Mutating a helical minibinder against terminase

An arginine, set among leucines, tyrosines and glutamates, marked the largely helical site on terminase that this 72-residue minibinder covered. All structures here were predicted, and every verdict on binding was computed from them rather than measured.

Target sequence: MVVKKVYTKAERITREERRLKRNYKDIQKDKSAVVEGLIRRAAFMRATLEDMEIDLDNGGFVEMFAQGDQEPYERERPVARQYQQMNKNYQSILKQLSDLLPKEPPKQKEDDGFDSFVMQCG

Starting binder: SPEERERRRAERRRRAEEIAREARELIKKHRAAGNDQVARVLDYLAESVLRFGPNSDEQNDTYEALIRRFAS

The two are predicted to dock like this:
């Protein structure tokens, strides 16, 4: 039997948490708890967006609606609005995570060597 | 119309691919500078824009902005 692994929502959340933890592992320790909370929320939101996309692929973003004997017209499905709102929240979380990254790369220790050498000579 | 929706999705996909290519160039720069964490984040964002960007212009706008925060 050759079947691609189908992950449950819970498994997809756990896998996404691991990915995000790898991506943000170098954050300062004093921010570690905030980062972990943001990661858990981001992982849940991404998995939920994926499920909503399956619904949207099946039923579209709009539906025909009619009241009584009125002519039908197109309207946005509720899941389409929920998807847009969840995506905005998810993007806000990603922005917060990006804001926690260091502004500068780790510096090489060339100055440490020079400063140590000068102190020994002085 | 179905044809118009598919045309717009294809346009959004092409834009998402352009944004991802921009991210990959930034990944090269940051790895060369020793910024491995930023490079990993950019790789995640590139995958994300390819996954979600075809679905709306707003998603492409957001990922482009997030990626470009690391352009300097």
């Amino acid at each position: 039997m050759v079947v691609k692994k189908v992950y449950t929502k819970a498994e997809r959340i756990t896998r996404e948490e691991r990915r995000l933890k790898r991506n943000y592992k170098d954050i300062q320790k004093d921010k570690s708890a905030v980062v972990e909370g943001l990661i858990r929320r981001a992982a849940f939101m991404r998995a939920t967006l994926e499920d909503m996309e399956i619904d949207l692929d099946n039923g579209g973003f709009v539906e025909m609606f009619a009241q009584g004997d009125q002519e039908p017209y197109e309207r946005e499905r509720p899941v389409a609005r929920q998807y847009q709102q969840m995506n905005k929240n998810y993007q806000s979380i990603l922005k917060q995570l990006s804001d926690l990254l260091p502004k500068e790369p780790p510096k090489q220790k060339e100055d440490d060597g020079f400063d140590s050498f000068v102190m020994q000579c002085g | 119309s179905p044809e118009e929706r598919e045309r717009r999705r294809a346009e959004r996909r092409r834009r998402a691919e352009e944004i991802a290519r921009e991210a990959r160039e930034l990944i090269k720069k940051h790895r060369a500078a020793g910024n491995d964490q930023v490079a990993r984040v950019l790789d995640y964002l590139a995958e994300s824009v390819l996954r979600f960007g075809p679905n709306s212009d707003e998603q492409n706008d957001t990922y482009e902005a997030l990626i470009r925060r690391f352009a300097s």

In the starting model, the binder's second helix placed Tyr44, Ser48 and Phe52 against that arginine, target Arg46, while its third helix followed the target from Tyr83 to Leu101. Each variant was made from the parent, meaning the best design up to that point.

1. Taken as a pair, E47I and Q59W appeared to disfavor predicted binding. Binder Glu47, on helix 2, had formed a salt bridge with target Arg19, and binder Gln59, on helix 3, had hydrogen-bonded to target Tyr83 and leaned on Asn87. The variant could not be placed reliably, so a lost charge pair and an oversized indole were only plausible causes. The starting design remained the parent.

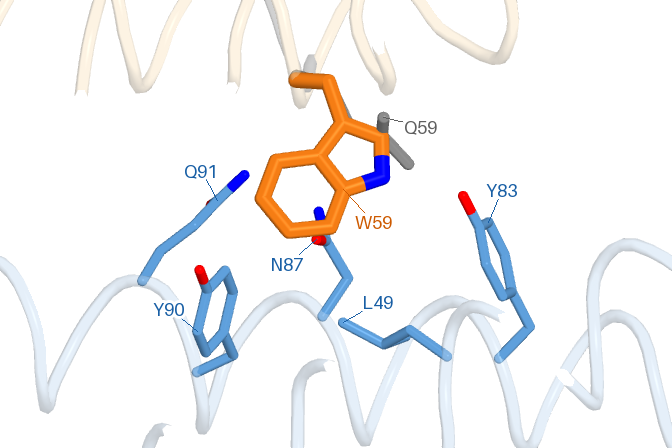
Q59W overlaid on the parent's pose near target Tyr83, Asn87 and Gln91, with the old side chain gray, the new one orange and target residues blue. Only one of the repeated predictions is pictured each time, with dashes for its possible hydrogen bonds; some don't hold up in repeat predictions, and the text doesn't count them.

2. Carrying E58K and L66K, the binder was severely impaired in predicted binding relative to the parent. On its third helix, Glu58 had only grazed target Lys88 and Gln91, while binder Leu66 had rested against target Lys95. No dependable pose emerged. Two new lysines facing a helix that already bore lysines may have caused repulsion, on top of the loss of leucine packing.

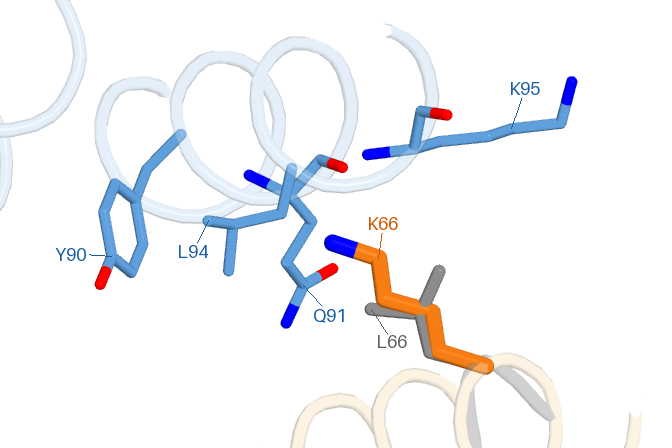
L66K superimposed on the parent's pose, with target Leu94 and Lys95.

3. With Y44R and Q59R present, the binder's modelled hold loosened greatly. Binder Tyr44 had hydrogen-bonded to target Glu16, Arg46 and Tyr90, and its packing partners included target Arg19, Leu20 and Leu94. An arginine there would have brought positive charge toward two target arginines, but the pose was uncertain, and the simultaneous loss of binder Gln59 could also have contributed.

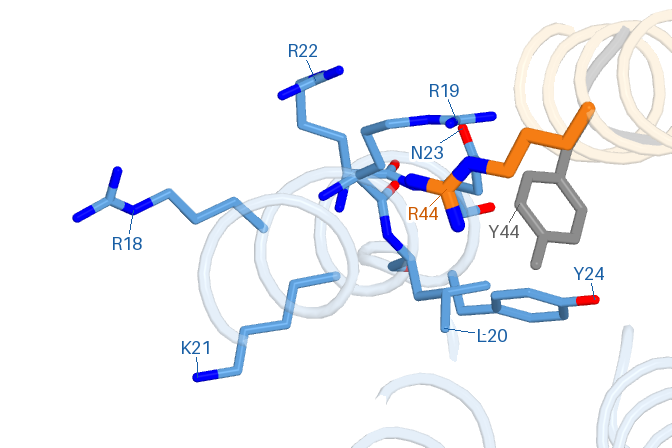
Y44R laid onto the parent's pose beside the target stretch from Arg18 to Tyr24.

4. Against this target, R40V with Y44E was computed to be unfavorable. Binder Arg40, on helix 2, had made only glancing contact with target Arg22 and Asn23, whereas binder Tyr44 had been extensively engaged. Glutamate might have complemented the nearby target arginines, but probably suited the leucines poorly. The model gave no trustworthy placement, and the two effects could not be separated.

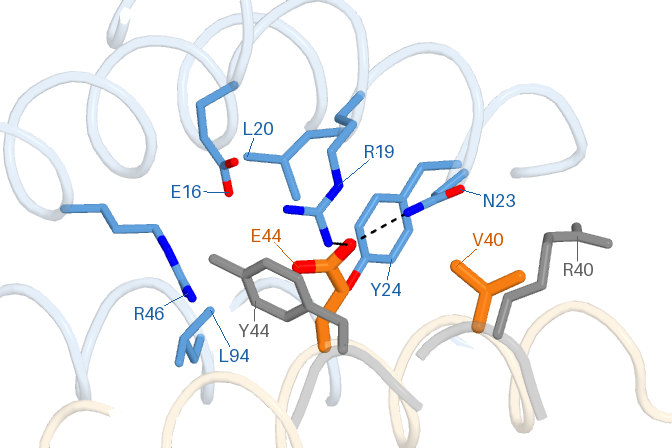
Y44E and R40V with target Arg19, Leu20, Asn23, Arg46 and Leu94.

5. The Y44R variant was one to drop, predicted to bind far worse. With binder Gln59 intact, this showed that arginine at position 44 was enough for a large loss. Although no convincing pose was found, a likely reading was that a long, flexible cation made a poor substitute for a ring between target Arg19, Arg46 and the leucines.

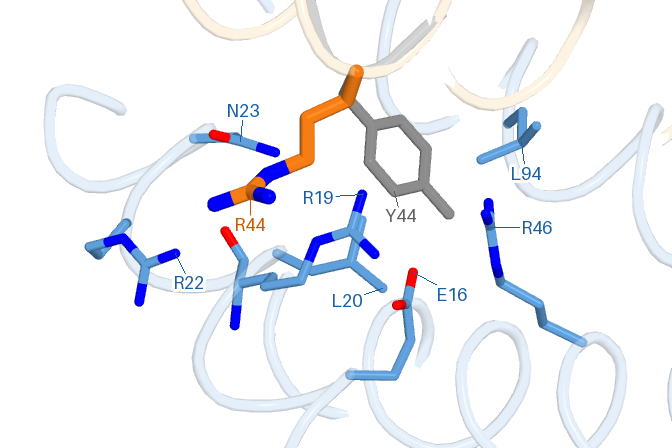
Y44R alone, set onto the parent's pose among target Glu16, Arg19, Leu20 and Arg46.

6. Y44I amounted to a downgrade in predicted binding. Isoleucine offered hydrophobic surface for target Leu20 and Leu94, but had neither the tyrosine's flat face nor a polar group for target Glu16. The binder again lacked a reliable placement, and the result suggested that hydrophobicity alone did not satisfy this pocket.

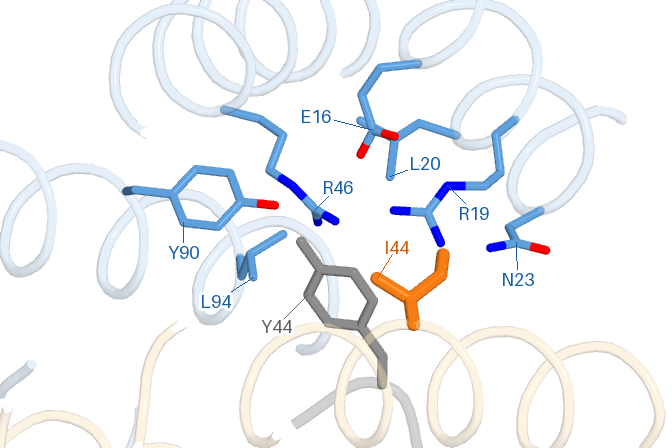
Y44I with target Glu16, Leu20, Tyr90 and Leu94.

7. Taken on its own, Y44H appeared to favor predicted binding strongly. Binder His44 kept the hydrogen bond to target Glu16 and the packing against Arg19, Leu20 and Leu94, but gave up the bonds to Arg46 and Tyr90. Farther off, binder Arg5 reached target Val62 and Glu74, and binder Asn55 exchanged a bond to target Glu53 for contact with Phe61. A compact polar ring may have let the binder settle differently, though the local contacts did not explain so large a gain. This became the parent.

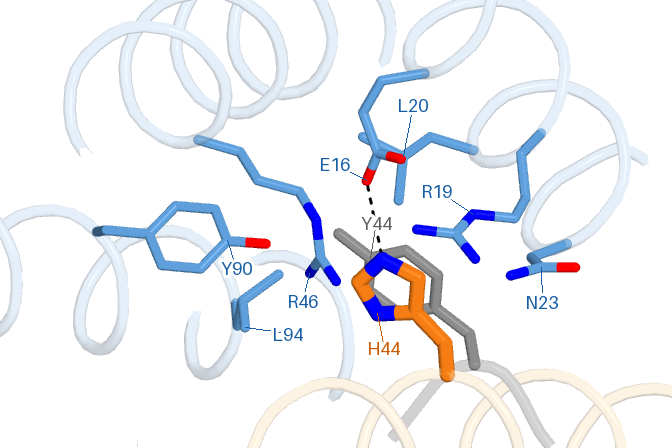
Y44H among target Glu16, Arg19, Leu20 and Leu94.

8. Carrying Q59H, the binder was predicted to bind less well than its new parent. Binder Gln59 had lain against target Asn87 and hydrogen-bonded to Gln91. The histidine bonded to target Asn87 and touched Tyr83 instead, while binder Arg5 lost its contacts. The stiffer ring may have shifted how helix 3 sat, and the glutamine was retained.

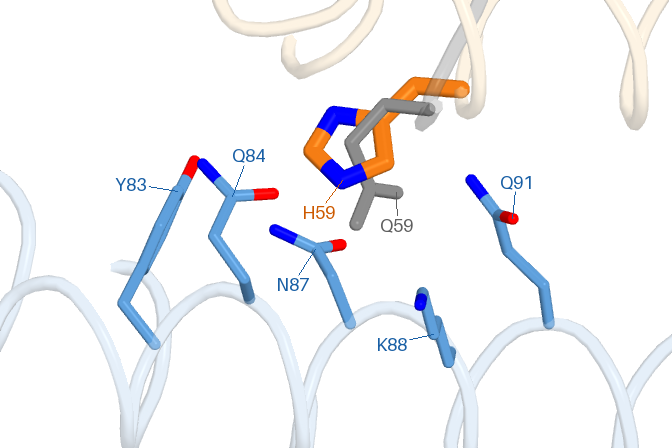
Q59H facing target Tyr83, Asn87 and Gln91.

9. Once R40H was present, the computed hold on the target slackened sharply. In this parent, binder Arg40 had lain against target Arg22 despite their like charges, and the histidine touched target Asn23 instead. Removing an apparent repulsion might have been expected to help, so the contacts left this loss unexplained.

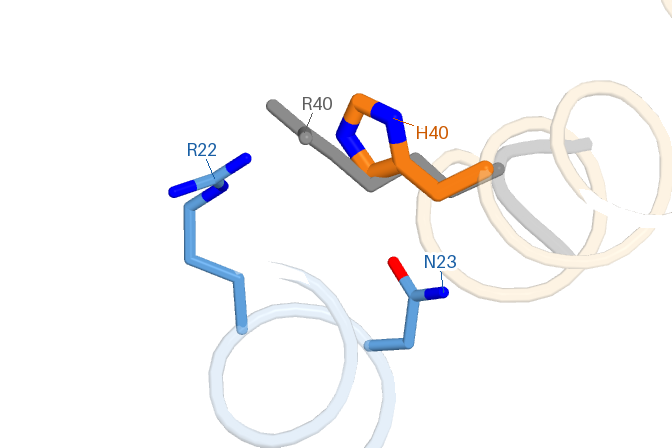
R40H beside target Arg22 and Asn23.

10. H44Y combined with S48A had essentially no effect on predicted binding. The restored tyrosine bonded to target Glu16 and Tyr90 and covered Leu20 and Leu94, while binder Ala48 lost the serine's bond to target Arg46. Given histidine's earlier advantage, the alanine may have offset the reversion, or the preferred ring may have depended on its neighbor a helical turn away. S48A was never tested alone, and the parent kept His44 and Ser48.

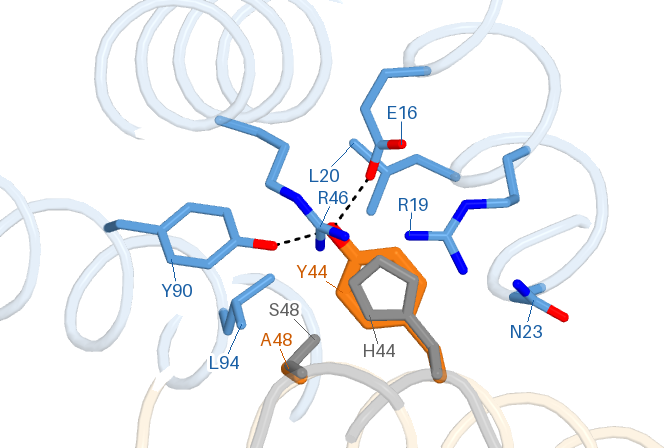
H44Y and S48A with target Glu16, Arg46, Tyr90 and Leu94.

11. The variant with T62E and Y63F was a keeper, modelled as binding far better. On binder helix 3, position 62 still met target Gln91, and position 63 still met target Gln91 and Leu94. The differences lay elsewhere: binder Arg9, Phe52 and Asn55 engaged target Asp57, Glu50 and Glu53 respectively, while other contacts lapsed, including the bridge from binder Arg5 to target Glu74. Neither mutation could be credited separately, and both passed into the new parent.

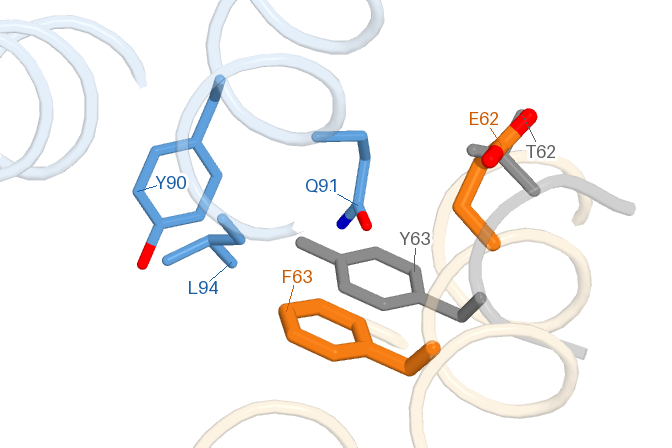
T62E and Y63F opposite target Tyr90, Gln91 and Leu94.

12. N35D with F52H was best read as a steep downgrade in expected binding. Binder Asn35, in a loop, had just brushed target Glu104, and binder Phe52 had nestled against target Arg46, Leu49, Glu50 and Glu53. No credible pose resulted. Histidine may have been too polar to replace that phenyl ring, and aspartate may have been repelled by the target glutamate near the loop.

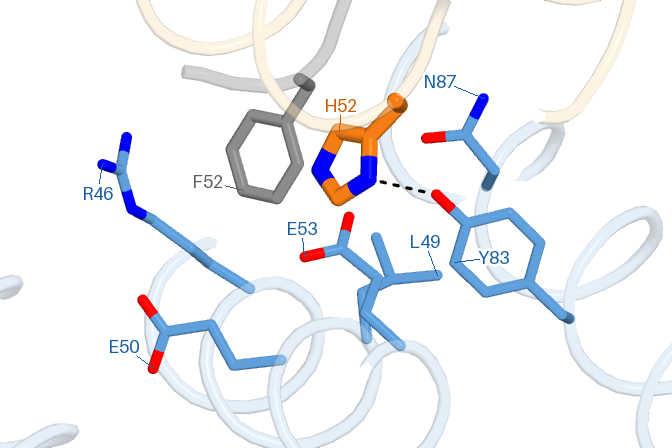
F52H with target Arg46, Leu49, Glu50 and Glu53.

13. By itself, F63E appeared to disfavor predicted binding heavily. Binder Phe63 had covered both target Gln91 and Leu94. The glutamate gained a hydrogen bond to the former but left the latter, and farther along helix 3, binder Arg69 and Phe70 lost packing against target Lys95 and Ser98. The new bond probably could not repay the cost of putting a carboxylate beside a hydrophobic patch.

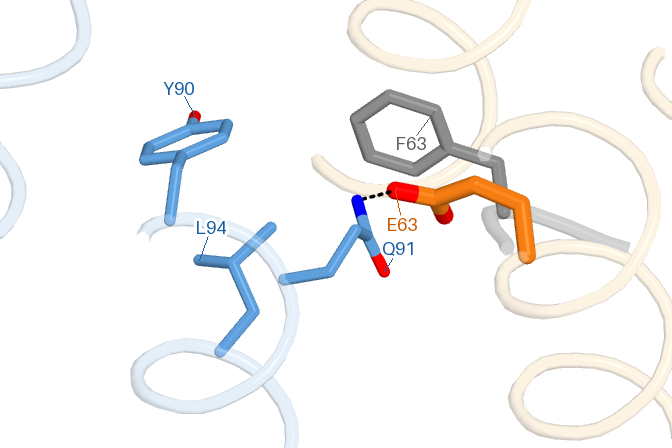
F63E next to target Tyr90, Gln91 and Leu94.

14. Bearing A33L and R51E, the binder was about unchanged from the parent in computed binding. Position 33, on binder helix 1, made no lasting target contact with either side chain. Binder Arg51 had paired with target Glu53, and the glutamate paired with target Arg46 instead, while lying close to Glu50. This mixed-charge patch seemed to offer a partner for either sign. Neither mutation was kept.

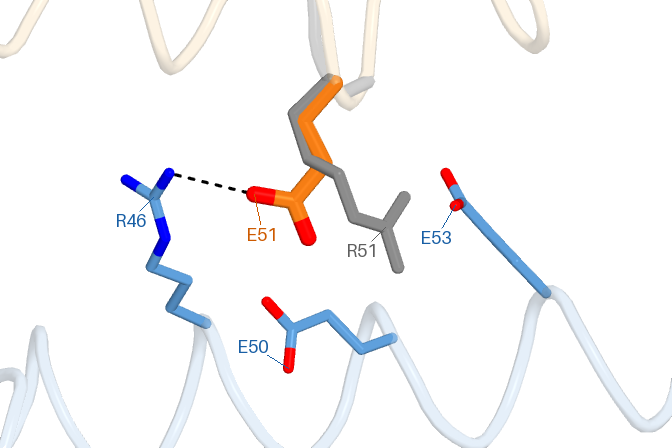
R51E among target Arg46, Glu50 and Glu53.

15. With Q59V and F63L in place, the predicted grip held roughly steady. Binder Val59 touched target Asn87 and Gln91 without the glutamine's hydrogen bonds. Binder Leu63 kept contact with target Gln91 but not Leu94, which binder Leu45 now reached. Redistributed nonpolar packing may have made up for what was lost, and the parent stayed as it was.

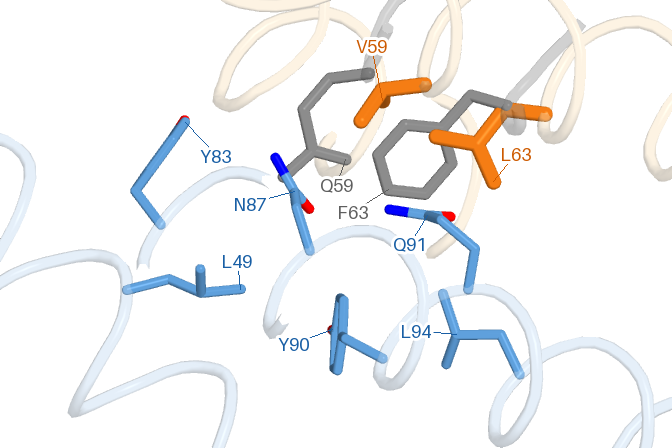
Q59V and F63L along target Asn87, Gln91 and Leu94.

16. For R51Y with Q59S, the prediction against terminase was strongly unfavorable. Binder Tyr51 lay against target Glu50 and Glu53 but could form no salt bridge, and binder Ser59 kept a bond to target Asn87 while losing both the packing there and the bond to Gln91. Loss of charge at 51, loss of bulk at 59, or both could have been responsible.

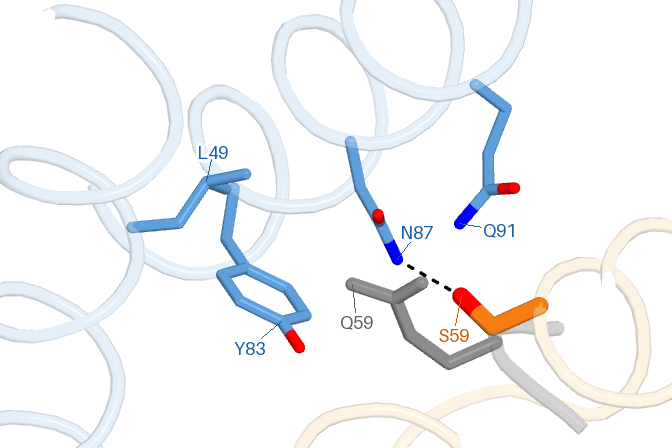
Q59S with target Tyr83, Asn87 and Gln91.

17. The variant with Q37M and F63Y earned its place, with better predicted binding. Binder Gln37, early in helix 2, had bonded to the backbone of target Asn23 and Lys25 and touched Leu101. Methionine instead spread across target Tyr24, Asp26, Ile27, Leu101 and Pro102, while binder Arg40 took up a bond to the target Asn23 backbone. Binder Tyr63 kept the phenylalanine's partners. Filling a largely nonpolar corner was an attractive explanation, but neither mutation was isolated, and both were carried forward.

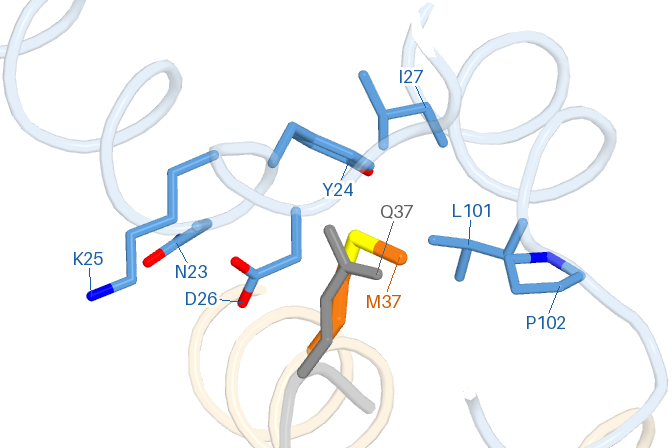
Q37M amid target Tyr24, Asp26, Ile27, Leu101 and Pro102.

That last variant was the best overall, predicted to bind far better than the start and modelled with a confident interface. It carried Q37M, Y44H and T62E, position 63 having returned to tyrosine.

Final binder: SPEERERRRAERRRRAEEIAREARELIKKHRAAGNDMVARVLDHLAESVLRFGPNSDEQNDEYEALIRRFAS

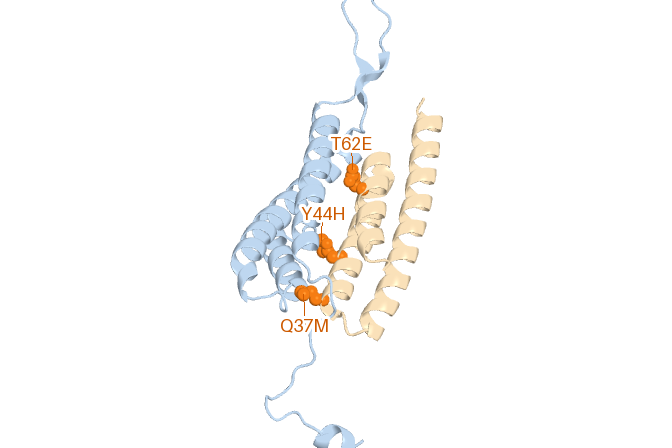
The final complex, with the target pale blue, the binder pale orange and side chains that differ from the start as orange spheres.

The predictions favored an interface carried by binder helices 2 and 3. At position 44 they preferred a ring able to hydrogen-bond to target Glu16 while covering Leu20 and Leu94: histidine did best, although tyrosine matched it when accompanied by binder Ala48. Position 63 suited an aromatic side chain against target Gln91 and Leu94, and position 59 suited glutamine against target Asn87, with leucine and valine, respectively, tolerated as a pair. The best design also had methionine at 37 near target Leu101 and glutamate at 62 against target Gln91, each supported only by a double mutation. It retained arginine at 40, phenylalanine at 52 and a charge at 51, where either sign appeared workable.

The clearest things to avoid, by these predictions, were arginine or isoleucine at binder position 44, histidine at 40 or 59, and glutamate at 63. Paired mutations also cautioned against lysines facing target Lys88 and Lys95, glutamate at binder position 44, histidine at 52, tryptophan, arginine or serine at 59, and uncharged replacements at 47 and 51, though none of these could be blamed alone.